How can a small helical protein hold on to both acidic loops and a helix that mixes greasy and charged side chains? That is the problem posed by this site on a DC1 domain-containing protein from Lamiales.

Target: MKHFSHPHGLEQSEVQKEEEIICSGCEQELSGLAYICKKRNCDFLLHESCFKLPPNIQHKFHSDHPLDLKSGPPEYSLYYPCDACGDSINAFVYQCQKCDFKIHVTCAFLPDTEICKSHTHPLNLLHSTPNSSEDDLIYTCDVCDGTLSEGYWCYYCPDCDFGTHLECIKSSDLSKEEDDQEEEEEEESDEEESDQVKLIRARIKAENQMARLEFQMKMAKLNAESMASISRTYF

Starting minibinder, 71 residues in three helices: SNQQRKLYMRMLEIQFVLFRAIRKTKDPEKKRGLIRNFRFVKEETKKPYISEQNEKNLVKIMKEEFGLELQ

Computed backbone of the complex, before any changes:
């Protein structure tokens, strides 16, 4: 199957959840049904939803012009910040042809309202912080305590003055226990899956968790070495 | 602050370089290492104060483990 974003043919295939695979379109983790390039030495793959992304959209926060789907930032770019979230766009982008407005494909389809587990009211999607036309009011994300930057999108409850980054509203789901996900997965496993397959999948999952922990410890060690150097200077 | 804005722009550049390297890397172990660094820098970019030390650590890891340099 051909897609505008890739010169090679793509085939539908199942991707195992145990791997840390990133979608070439939305930059998010990918598992399940995907469109994969089978050409040797080519590691291009897309979510089914990313493969089916519309080539043009009308977005309520940029209603004057349509947005066109592009396969990536310009080659000459050093970075390509999203006008919705402020983070880098590294892959697919919805971009205005008439101005420099550009957003992640995931940002383009954010719901108008969303539930945050740490808040009892639904939050509304805003294209900027409340009162963004005023002076130097600084808003903070109620999930991560980081700054909600003027001119970027956010989720906001006006009744409670509760606001979050676009991605932080979903991160409140981090209180969702791993056991619940693992239990649900095991319960939904059918009888065709052998004990051998279950053991292999559990081993891969554990290896990935261990590798994540090892990386975190490496960063902590490098920070501690820097702190030790500073301490020797003062003491 | 001017220092924080510079660090923010630097983190966006790091994301860009890492993502392109992920796309070009064939060795599975090296690729997973790149993905972990990519996730880390995405989380760091969102923090209220971006750590200069974490930026230095990322640049060091990128150069020494992956042969990647920033301009």
């Amino acid at each position: 199957m051909k897609h505008f974003s890739h010169p090679h043919g793509l085939e539908q295939s199942e991707v195992q959840k145990e791997e840390e695979i990133i979608c070439s379109g939305c930059e998010q983790e990918l598992s399940g049904l995907a469109y994969i390039c089978k050409k040797r030495n080519c590691d291009f793959l897309l979510h089914e939803s990313c493969f089916k992304l519309p080539p043009n959209i009308q977005h309520k926060f940029h209603s004057d012009h349509p947005l066109d789907l592009k396969s990536g930032p310009p080659e000459y770019s050093l970075y390509y910040p999203c006008d919705a979230c402020g983070d880098s766009i590294n892959a697919f982008v919805y971009q205005c042809q008439k101005c420099d407005f550009k957003i992640h494909v995931t940002c383009a389809f954010l719901p108008d309202t969303e539930i945050c587990k740490s808040h009892t009211h639904p939050l509304n999607l805003l294209h900027s912080t409340p009162n963004s036309s005023e002076d130097d009011l600084i808003y903070t994300c109620d999930v991560c305590d980081g700054t909600l930057s003027e001119g970027y999108w956010c989720y906001y409850c006006p009744d409670c003055d509760f606001g979050t980054h676009l991605e932080c509203i979903k991160s409140s789901d981090l209180s969702k226990e791993e056991d619940d996900q693992e239990e649900e997965e095991e319960e939904e496993s059918d009888e065709e899956e052998s004990d051998q397959v279950k053991l292999i999948r559990a081993r891969i999952k554990a290896e990935n968790q261990m590798a994540r922990l090892e990386f975190q410890m490496k960063m902590a060690k490098l920070n501690a070495e820097s702190m030790a150097s500073i301490s020797r200077t003062y003491f | 602050s001017n220092q924080q804005r510079k660090l923010y722009m630097r983190m966006l550049e790091i994301q860009f370089v890492l993502f392109r390297a992920i796309r070009k890397t064939k060795d599975p172990e090296k690729k997973r290492g790149l993905i972990r660094n990519f996730r880390f820098v995405k989380e760091e970019t969102k923090k209220p104060y971006i750590s200069e030390q974490n930026e230095k650590n990322l640049v060091k890891i990128m150069k020494e483990e992956f042969g990647l340099e920033l301009q």

All structures and binding outcomes here are computed, not measured. Each mutant is compared with the baseline, the best design so far, and substitutions always refer to the binder.

Binder Q15 hydrogen-bonds to target D87, F19 lies against target I22, E27, N90 and A91, and Q53 hydrogen-bonds to target S226. Would Q15->K + F19->R + Q53->K tighten or loosen the predicted grip? Loosen it. No reliable pose emerges, and the three added positive charges cannot be judged separately.

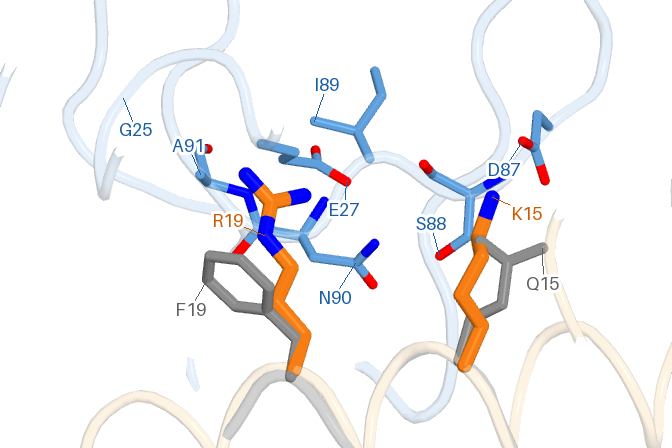
F19->R and Q15->K overlaid on the baseline pose, with old side chains gray, new ones orange and target residues, including E27, D87 and N90, blue. Here and below, any dashes link polar atoms that lie close in one sampled model; some don't hold up in repeat predictions, and the text doesn't count them.

In helix 1, L12 touches target Y79, D87 and S88, and F16 touches target P73 and S77 to Y79; in helix 2, K42 pairs with target E27 and D87. Would L12->R + F16->K + K42->Y be an upgrade? No, a predicted downgrade, with no dependable pose. Lost packing or lost salt bridges could be responsible.

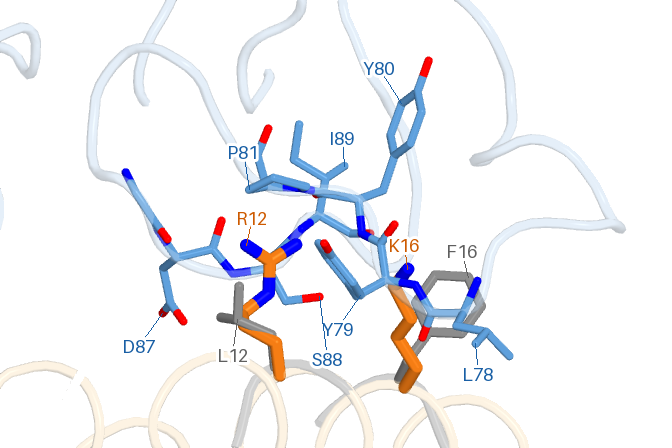
F16->K and L12->R overlaid on the baseline pose near target L78, Y79 and D87.

Binder R23, I35 and N37 rest on target F44, I22 and F215, respectively. After R23->P + I35->F + N37->L, does the binder attach better? No, it is predicted to attach less well, and its placement is uncertain. Proline may disrupt helix 1, though its effect is not isolated.

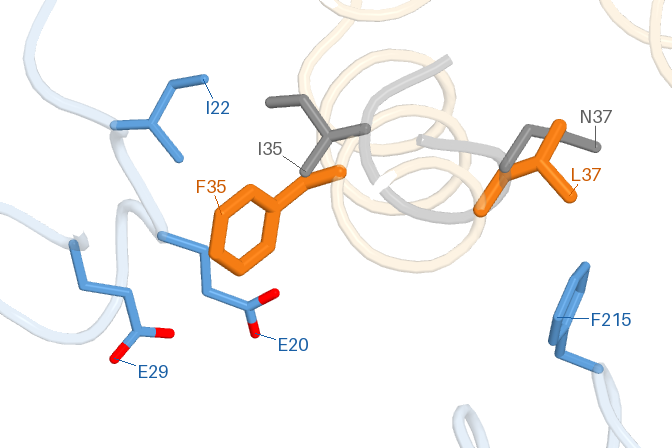
I35->F and N37->L beside target I22 and F215.

The binder's F19 ring spans target I22, E27, N90 and A91. True or false: F19->R alone would favor binding? False; it is predicted to disfavor binding, and no convincing pose is found. The nearby acid apparently cannot compensate for losing the ring's packing.

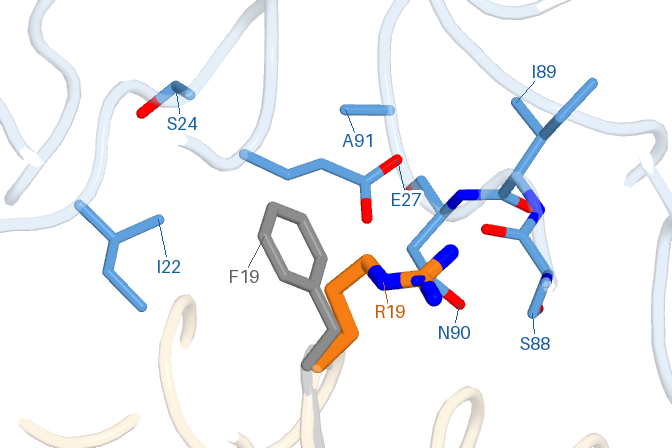
F19->R overlaid on the baseline pose among target I22, E27, N90 and A91.

R36, in helix 2, touches target A211. Does R36->F reduce binding? No, it increases predicted binding and enters the baseline. The ring meets target N208, A211 and R212, while binder R20 gains a hydrogen bond to the backbone of target E75. Broader packing and less repulsion from target R212 are plausible reasons.

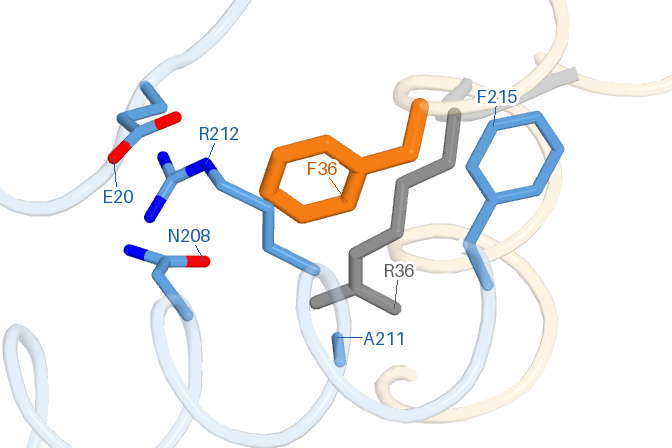
R36->F beside target N208, A211 and R212.

Binder F38 leans on target I22; in helix 3, L58 has no steady partner and E65 grazes target K218. Briefly, what does F38->W + L58->D + E65->G do to binding? It impairs predicted binding severely, leaving no trustworthy pose. A bulkier ring, a new charge or a helix-loosening glycine could each contribute.

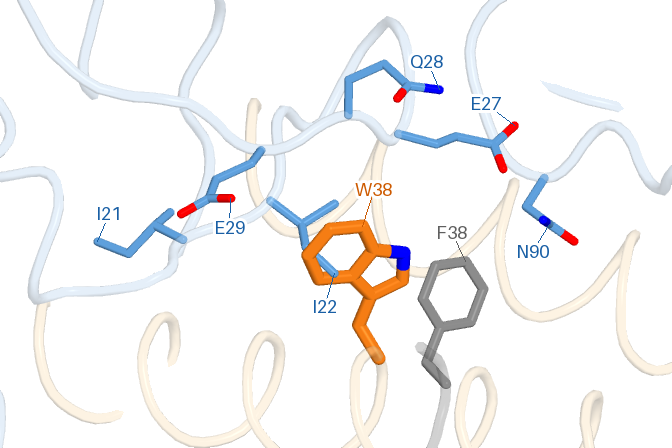
F38->W overlaid on the baseline pose near target I22 and E27.

Binder L12 sits against target Y79, D87 and S88, while E43 in helix 2 makes no lasting contact. Would L12->M + E43->D tighten or loosen the modelled grip? Loosen it greatly, with no reliable pose. The contacts do not explain such a cost from conservative substitutions.

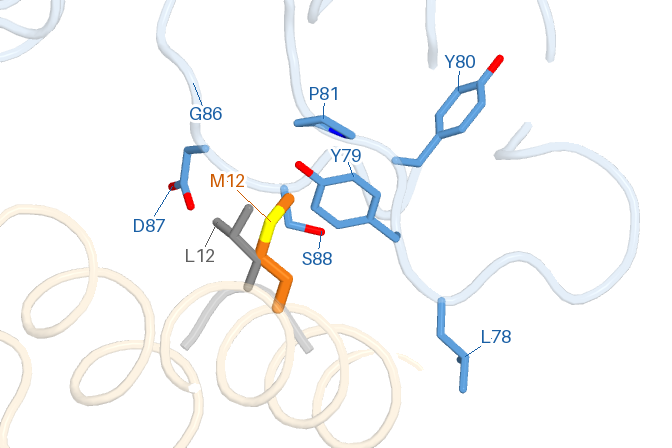
L12->M near target Y79, D87 and S88.

Suppose L12->M + N37->Y replaces that same leucine and the asparagine touching target F215. Is that an upgrade? No, more of a wash in the prediction, so the baseline stays. M12 adds target P81 and Y37 adds target M219, but binder F36 loses target N208 and A211, perhaps cancelling the gains. Methionine's tolerance here casts suspicion on E43->D in the previous mutant.

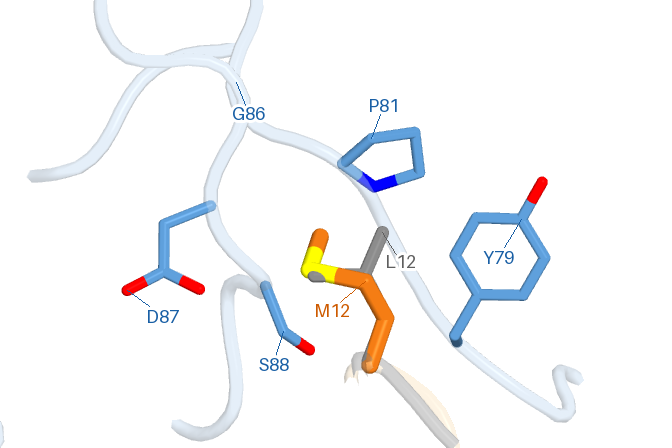
L12->M beside target Y79, P81 and S88.

Binder R23 only brushes target F44. Can you say whether the binder attaches better after R23->A? No, it is expected to attach about as before, and R23 stays. A23 forms a backbone-to-backbone hydrogen bond with target D43, while binder Q15 loses its bond to target D87. The arginine side chain seems to contribute little.

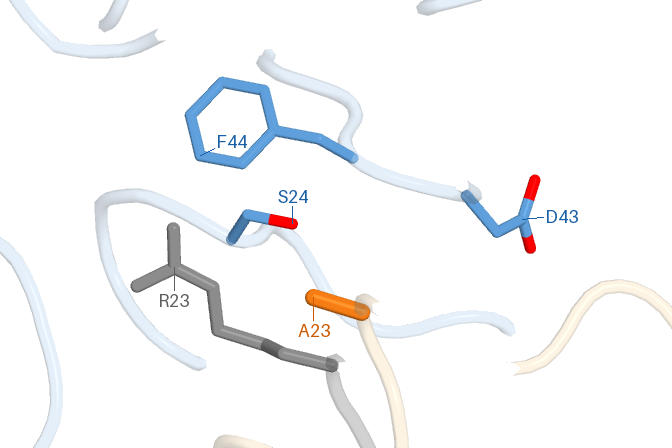
R23->A near target D43 and F44.

Binder R32 forms a salt bridge with target E207 and a hydrogen bond with target N208; F36 covers target N208, A211 and R212. True or false: R32->N + F36->Q would favor binding? True, as computed, and both are carried forward. N32 merely skims target N208 and A211, while Q36 lies along target A211, R212 and F215. Reaching that last residue may help, but neither substitution can take sole credit.

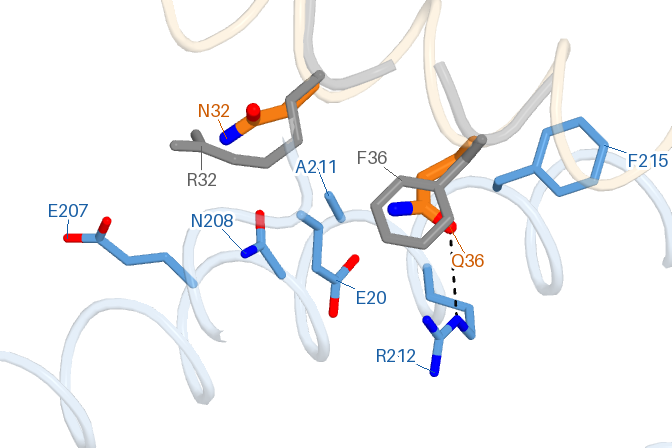
F36->Q and R32->N beside target E207, N208, A211 and F215.

N57, in helix 3, nestles against target M219 and L222 and hydrogen-bonds to target N223. Does N57->D reduce binding? Yes, predicted binding falls sharply, and no clear pose remains. The shape hardly changes, so the likely cost is a charge beside hydrophobic side chains, along with a lost hydrogen-bond donor.

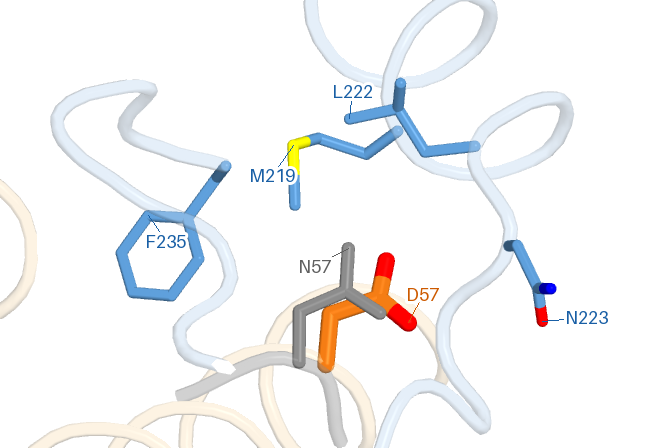
N57->D among target M219, L222 and N223.

Binder Q36 contacts target A211, R212 and F215. In short, how does Q36->R affect binding? It greatly impairs modelled binding. Arginine keeps target A211 and hydrogen-bonds to target N208, but target F215 loses contact with binder positions 36, 58 and 61. As with the starting arginine, positive charge near target R212 looks unfavorable.

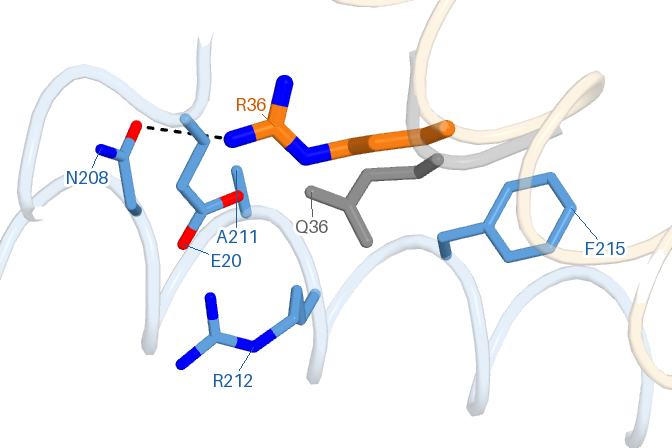
Q36->R beside target N208, R212 and F215.

Binder F19 now rests on target S24, E27, N90 and A91. Would F19->K tighten or loosen the predicted grip? Loosen it greatly, with no credible pose. Like arginine, lysine probably cannot replace a flat, nonpolar surface between these loops.

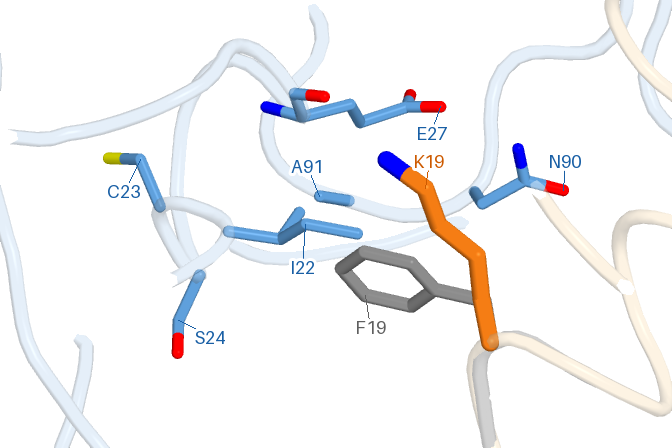
F19->K overlaid on the baseline pose among target S24, E27, N90 and A91.

Binder Y8 hydrogen-bonds to the backbone of target G86, L12 touches target Y79, D87 and S88, and F16 lies on target P73 and S77. Would swapping in Y8->S + L12->M + F16->R be an upgrade? Yes, a predicted upgrade, and all three join the baseline. S8 has no steady contact, and M12 keeps leucine's partners. R16 retains target P73 and hydrogen-bonds to target S77 and the backbone of target I89. Arginine's several donors may suit these loops, though its contribution is not isolated, and the earlier combination with lysine here fares worse.

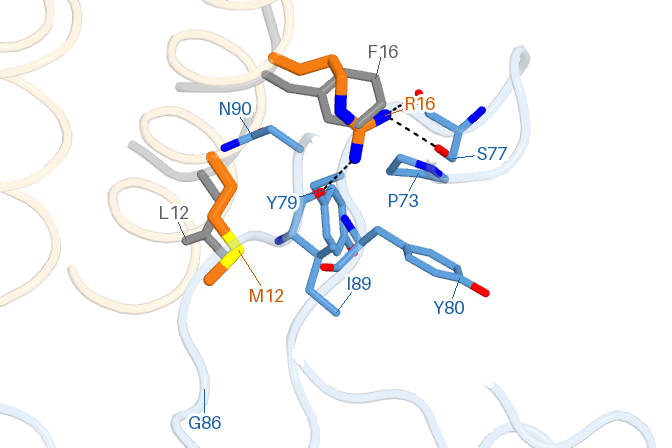
F16->R and L12->M near target P73, S77, Y79 and I89.

Binder E13 touches target L78, and F19 still meets target S24, E27, N90 and A91. After E13->Y + F19->K, does the binder attach better? No, it is predicted to attach far less well, without a settled pose. F19->K is damaging alone, so this says little about the tyrosine.

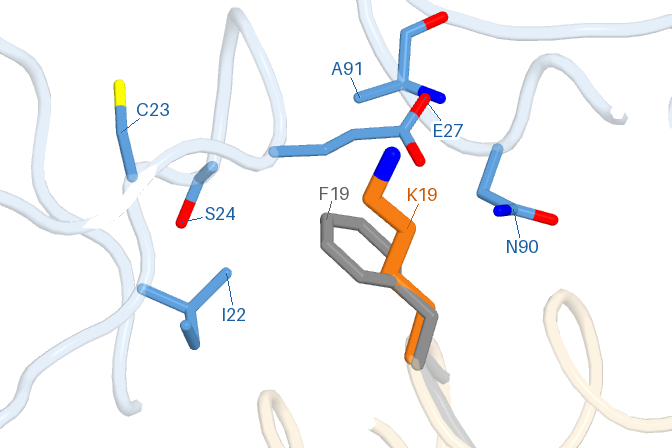
F19->K overlaid on the baseline pose near target S24, E27 and N90.

Binder N32 now hydrogen-bonds to target N208. True or false: N32->K would favor binding? True in the prediction, and the baseline takes it up. K32 lies against target E207 and N208 and restores the salt bridge to the glutamate, which probably explains the gain.

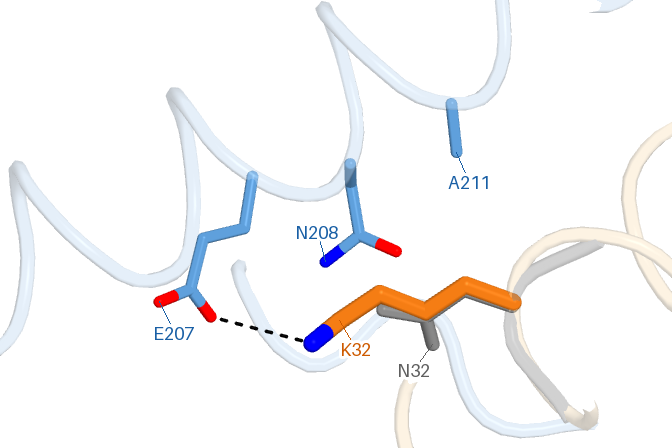
N32->K beside target E207, N208 and A211.

Binder L58 now presses on target F215. Does L58->E reduce binding? Yes, computed binding drops steeply. The pose shifts, E58 finds no steady partner, and binder K32 loses its salt bridge to target E207. A carboxylate probably suits this nonpolar spot poorly, consistent with the earlier mutant containing L58->D.

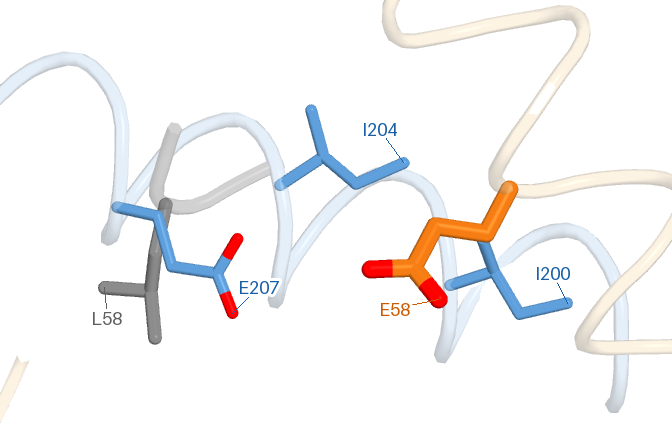
L58->E, with the old binder overlaid on the new pose, near target I200, I204 and E207.

The best design carries Y8->S + L12->M + F16->R + R32->K + R36->Q relative to the start. It is predicted to bind far better, with a confidently modelled interface.

Final sequence: SNQQRKLSMRMMEIQRVLFRAIRKTKDPEKKKGLIQNFRFVKEETKKPYISEQNEKNLVKIMKEEFGLELQ

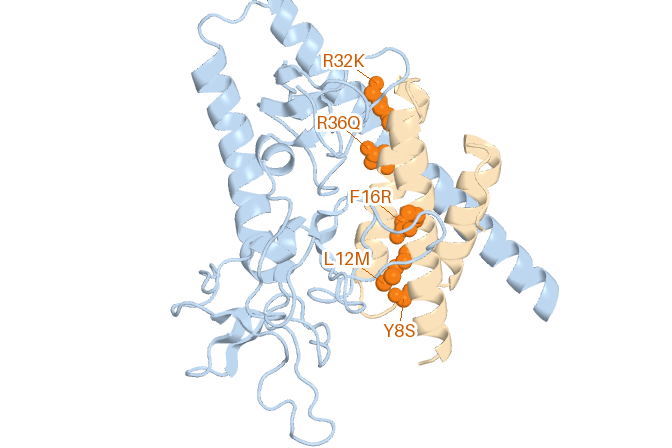
The final complex, with the target pale blue, the binder pale orange and side chains that differ from the start as orange spheres.

Against the target's loops, the predictions favor keeping the binder's aromatic F19. Leucine or methionine serves at binder position 12, and a hydrogen-bonding R16 is favored in combination with S8 and M12. Binder K31, R39 and K42 pair with the loops' acids, though none is tested alone.

Along the target's helix, the predictions favor lysine at binder position 32, facing target E207, and a neutral side chain such as glutamine at 36. They also favor keeping the amide of binder N57 and the nonpolar L58 on the patch formed by target F215, M219 and L222. They argue against positive charge at binder positions 19 and 36, and against negative charge at 57 and 58.